Researcher: The target is a bacterial copper amine oxidase-like N-terminal domain-containing protein: MSRMLPAVQLVVDGRLIQGIEQPRILAGSVIVPLDDMRFVAQRVWYRAEDRSITIQRGDRQIVLFVGSRDAWINGNPGTVRLPPLRIAGQLYVPLAVCGQALGGRVDYQGAGRTVAVTLPPLALTRFTPPPLPFAVPTPLPSATAPAPASTPTPAPSPMASARNDAAPRPEPRRTPLPVTPSWP

The starting minibinder is: NIYTLAEREGDGIYKFVDKNDNFMFTLIPEEFMSYVFEAFKESGLDEMEFEFEGEKFKITKANLQ

Where do they meet?

Modeller: The binder's third strand pairs with the target's Q42 to Y46, beside a target helix carrying L34, D35, R38 and F39. The binder's helix lies against target residues F127 to L132. All structures and binding effects here are computed rather than measured.

Researcher: Should I expect N22I, M24I, Y35K and M48Q together to boost binding?

Modeller: No, a large decline is predicted. Loop residue N22 hydrogen-bonds to target A48 and E49, strand residue M24 rests on target R43 and W45, helical Y35 meets target P129, P130 and L132, and strand residue M48 grazes that leucine. Isoleucine cannot make N22's side-chain bonds, but with no reliable pose, no single mutation can be blamed.

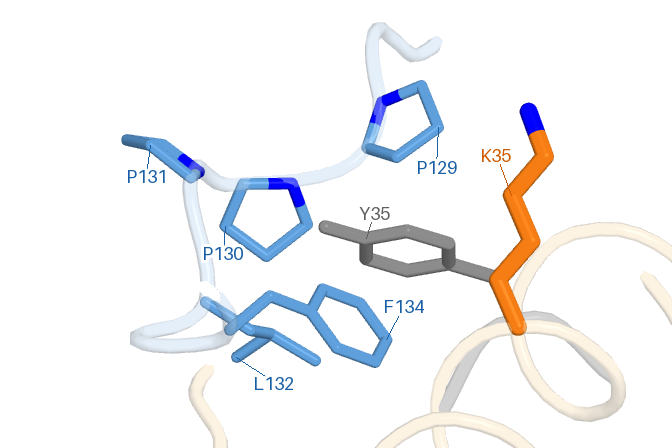
Y35K on the earlier pose near target P129, P130 and L132, with the old side chain gray, the new orange and the target blue. Here and below, any dashes link polar atoms that lie close in one sampled model; the description keeps to bonds found in a majority of the models.

Researcher: Should F23V, in the pairing strand, be avoided?

Modeller: Not necessarily; it's predicted to be neutral. Valine gives up the ring's packing on target L34 and Y46 but keeps the backbone bond to Y46, which may matter more. Binder N20 also gains a bond to target E49.

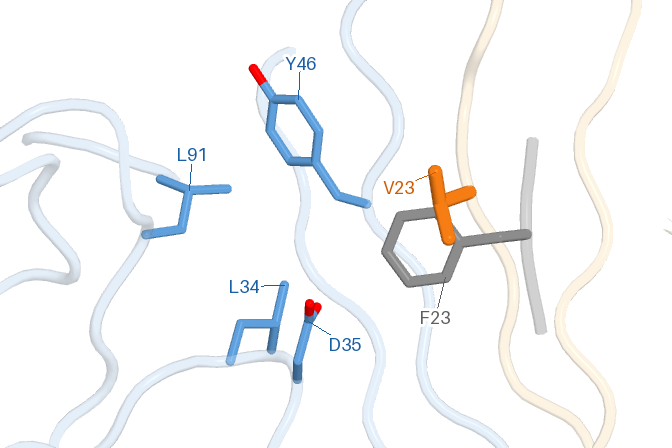
F23V beside target L34 and Y46.

Researcher: Is the variant with D21L, F23H, E49Y and E53D worse at binding than the working design?

Modeller: Yes, it's predicted to be worse, and its placement is uncertain. Loop residue D21 and strand residue E49 contribute little contact, while E53's loop backbone bonds to target R43. Histidine puts a polar ring where F23 meets target L34, a possible but unproven cost.

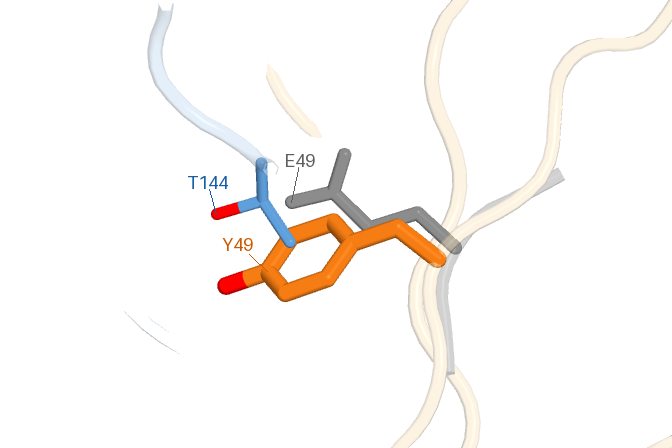
E49Y on the earlier pose, with target T144.

Researcher: Should I expect P29L, in the loop before the helix, to help?

Modeller: No, expect no change. Leucine, also nonpolar, takes over proline's packing on target F127.

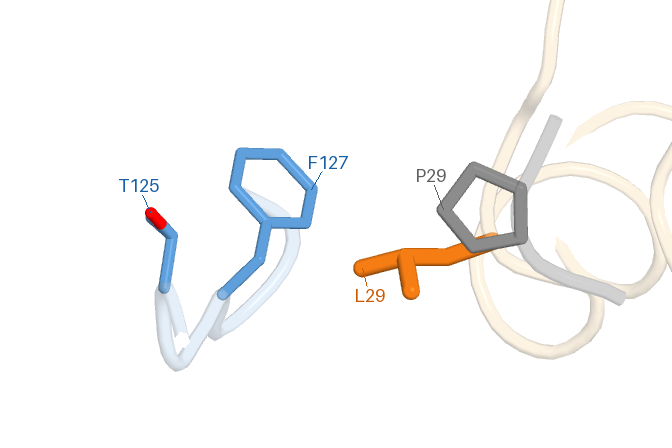
P29L with target T125 and F127.

Researcher: Should P29A be avoided?

Modeller: Yes, predicted binding drops sharply, and no dependable pose emerges. Alanine offers target F127 less surface than proline, though that doesn't establish the cause.

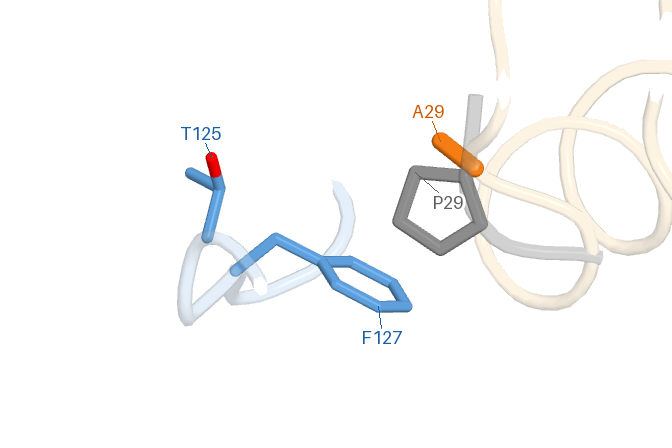
P29A on the earlier pose, near target T125 and F127.

Researcher: Is the variant with E9Q, F23M, E31D and E49D worse than the working design?

Modeller: Yes, it's modelled as worse, without a clear pose. Glutamine lacks the charge behind the salt bridge from E9, in the first strand, to target R38. The variant also replaces F23's ring and shortens helical E31, which touches target F127, so the blame can't be apportioned.

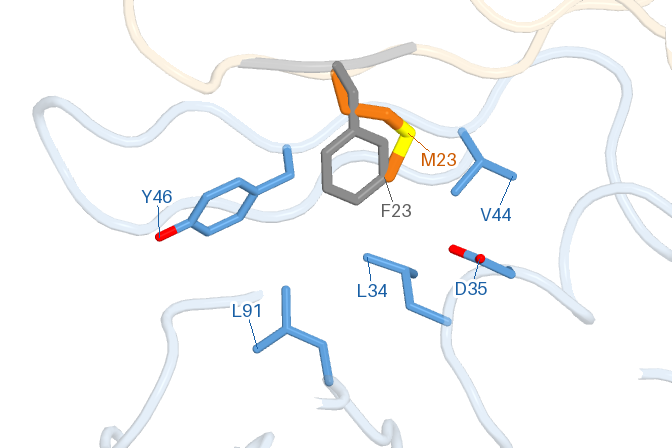
F23M on the earlier pose, near target L34 and Y46.

Researcher: Should I expect P29S to boost binding?

Modeller: No, expect about the same. Serine loses the contact with target F127, while the binder shifts and its Y3 reaches target W45. That packing therefore looks dispensable, leaving alanine's result unexplained.

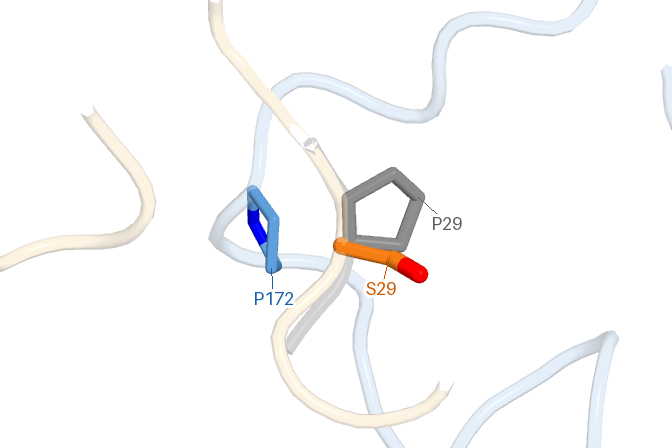
P29S with target P172, the old binder laid onto the new pose.

Researcher: Should E49R, in the fourth strand, be avoided?

Modeller: Not necessarily; the prediction is neutral. Neither side chain holds a steady contact with the target, which may be why reversing the charge matters little.

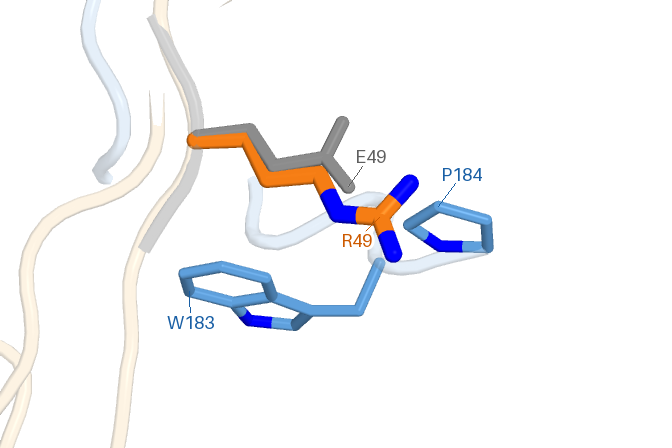
E49R with target W183 and P184, the old binder laid onto the new pose.

Researcher: Is the variant with F25Q, L27H, E42S and F57Y worse than the working design?

Modeller: Yes, it's predicted to be worse and has no settled pose. In the pairing strand, F25 lies against target D35 and R38, and L27 against target Q42. Making both polar could weaken that packing, though neither is isolated. Helical E42 and strand residue F57 have little target contact.

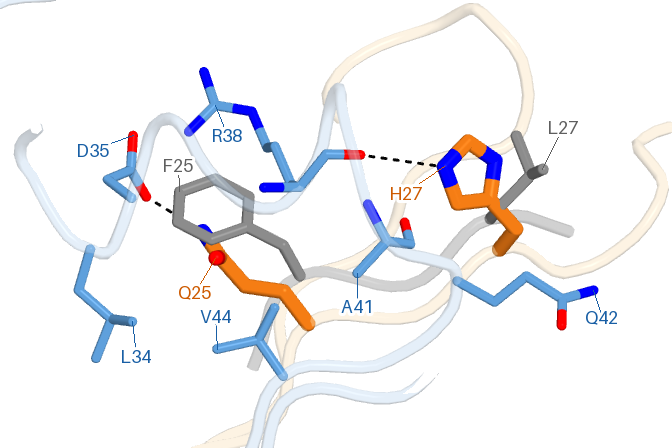
F25Q and L27H near target D35, R38, Q42 and V44.

Researcher: Should I expect E51P, in the fourth strand, to boost binding?

Modeller: Yes, a boost is predicted, and this becomes the working design. Neither residue steadily touches the target. Proline restricts the backbone and may favor a better placement. Binder Y3 now packs on and hydrogen-bonds to target W45, but it does so with P29S without benefit, so the contacts don't fully explain the gain.

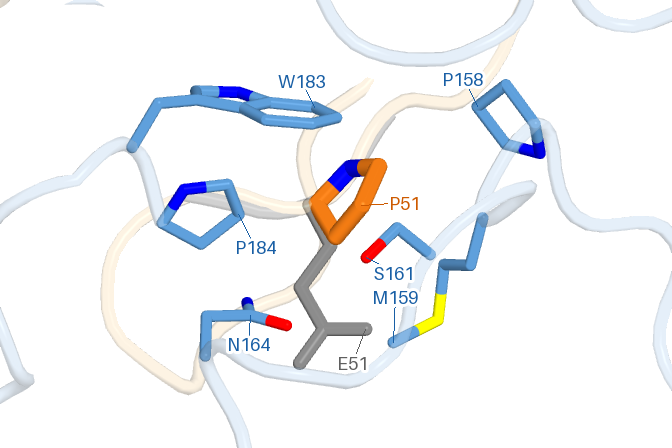
E51P with target P158, M159 and W183, the old binder laid onto the new pose.

Researcher: Should N20H be avoided?

Modeller: Not necessarily; it computes as neutral. Either side chain at this loop position only brushes target A48, so little seems at stake.

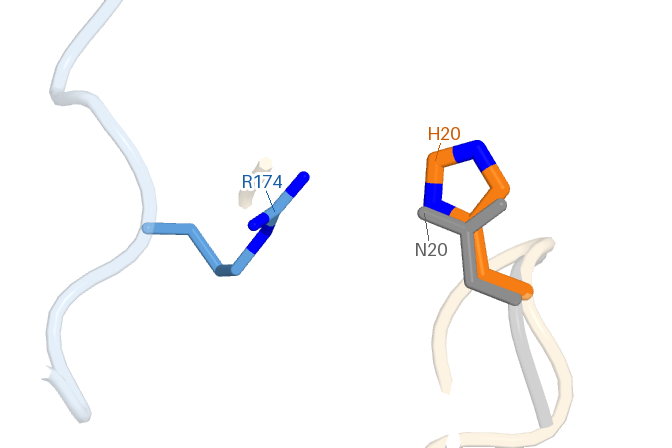
N20H with target R174, the old binder laid onto the new pose.

Researcher: Is the T26E variant worse than the working design?

Modeller: No, it's predicted to be better, and it's carried forward alongside E51P. In the pairing strand, threonine hydrogen-bonds to target R43 and packs against it. Glutamate keeps the packing and forms a salt bridge, so matching the arginine's positive charge is the likely benefit.

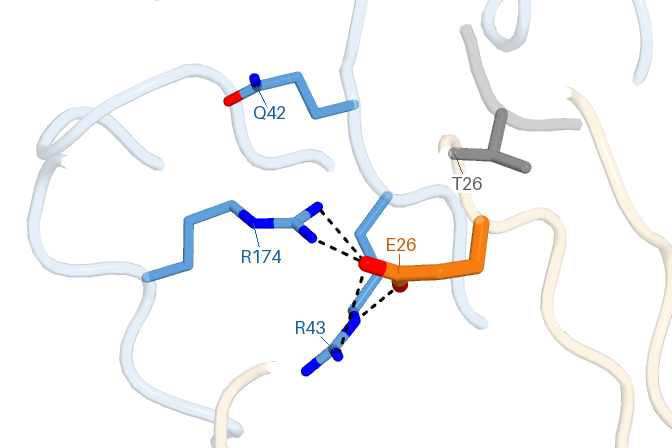
T26E with target Q42, R43 and R174.

Researcher: Should I expect F25K, next door, to help?

Modeller: No, expect a steep decline, with no trustworthy pose. The ring sits against target D35, R38 and V44. Lysine could in principle pair with D35, but it removes a broad packing surface and brings positive charge near R38, both plausible costs.

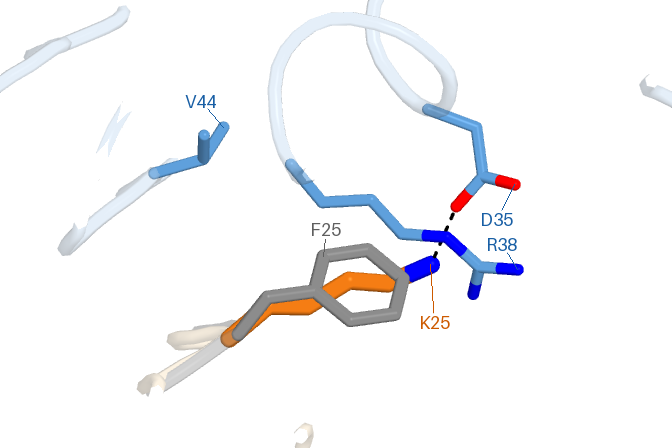
F25K near target D35, R38 and V44.

Researcher: Should the combination of D46N, E47A, G54P and E55D be avoided?

Modeller: Yes, predicted binding falls heavily and the pose is unresolved. Loop residue D46 touches target L140, strand residue E47 skims target T138, and E55, in the fifth strand, lies on target R43 and W45. Aspartate shortens that reach, and proline could distort the loop at G54, but their effects aren't separable.

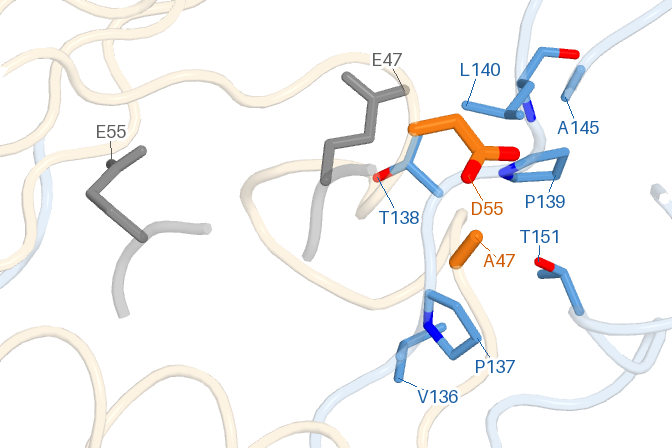
E55D and E47A on the earlier pose, with target V136 to L140.

Researcher: Is the variant with I13T, E26V, Y35K and A39L worse than the working design?

Modeller: Yes, it's predicted to be worse. Valine loses the salt bridge to target R43. In the second strand, T13 hydrogen-bonds to target R38 but gives up isoleucine's packing on target F39. On the helix, K35 only grazes target L132, where tyrosine packs. New contacts, including L39 on target L132 and P133, apparently don't compensate.

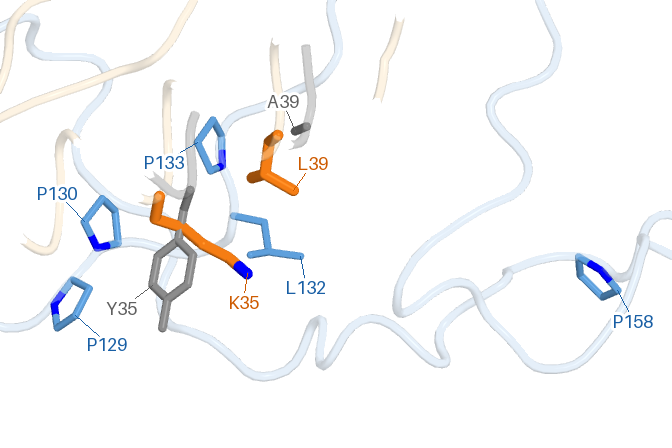
Y35K and A39L near target P130, L132 and P133.

Researcher: Should I expect D11Q, E26T, L45F and E55M together to boost binding?

Modeller: No, expect a large drop. Salt bridges from loop residue D11 to target R15 and from E26 to target R43 become hydrogen bonds, plausibly part of the cost. F45, in a loop, loses leucine's contact with target P137, and M55 keeps target W45 but leaves R43. The backbone bonds from binder F52 and E53 to that arginine also disappear.

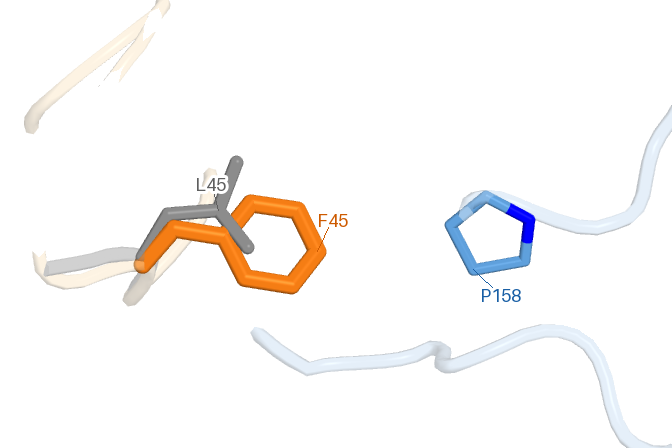
L45F with target P158, the old binder laid onto the new pose.

Researcher: Should the combination of F25Y, F32E, E42K and E55I be avoided?

Modeller: No, it's predicted to boost binding and becomes the working design. Tyrosine keeps phenylalanine's packing and adds a hydrogen bond to target D35. I55 rests on target W45, though no longer on R43. On the helix, E32 gives up phenylalanine's contact with target P130, and K42, like the glutamate it replaces, has no steady partner. As the pose shifts, binder E26 and L27 engage target R126. The tyrosine is an appealing explanation, but no variant isolates it.

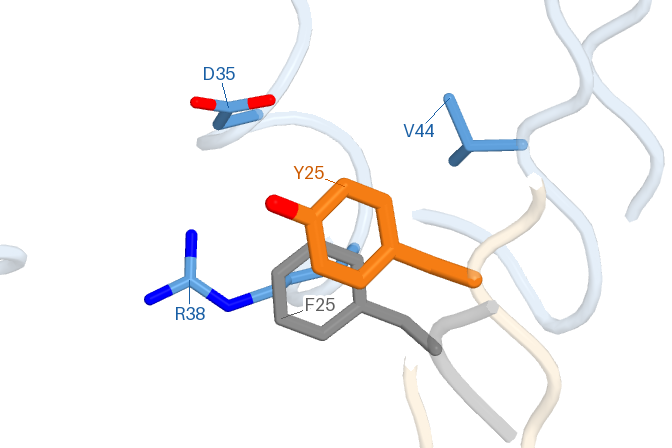
F25Y with target D35, R38 and V44.

Researcher: Which design comes out best overall?

Modeller: That one, carrying F25Y, T26E, F32E, E42K, E51P and E55I. It has a confidently modelled interface and is predicted to bind far better than the start.

Its sequence is: NIYTLAEREGDGIYKFVDKNDNFMYELIPEEEMSYVFEAFKKSGLDEMEFPFEGIKFKITKANLQ

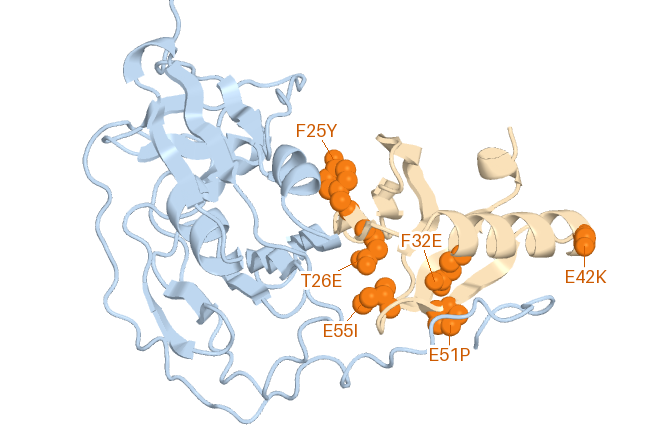
The final complex, target pale blue and binder pale orange, with changed side chains as orange spheres.

Researcher: What does this target want from a binder?

Modeller: The predictions favor a strand whose backbone, at binder positions 23, 25 and 27, pairs with target Y46, V44 and Q42. Position 25 suits an aromatic ring, with tyrosine also able to bond to target D35, while position 23 tolerates valine. Acidic side chains face the target's arginines: E26 meets R43 and R126, E9 meets R38, and D11 meets R15, though only E26 is tested alone. Binder Y3, M24 and I55 cover target W45, and I13 packs on target F39. Proline is favored at binder position 51, despite making no steady contact.

The predictions argue against lysine at 25 and, for unclear reasons, alanine at 29. More tentatively, they discourage removing those acidic charges or making the packing residues at 13, 23 and 27 polar.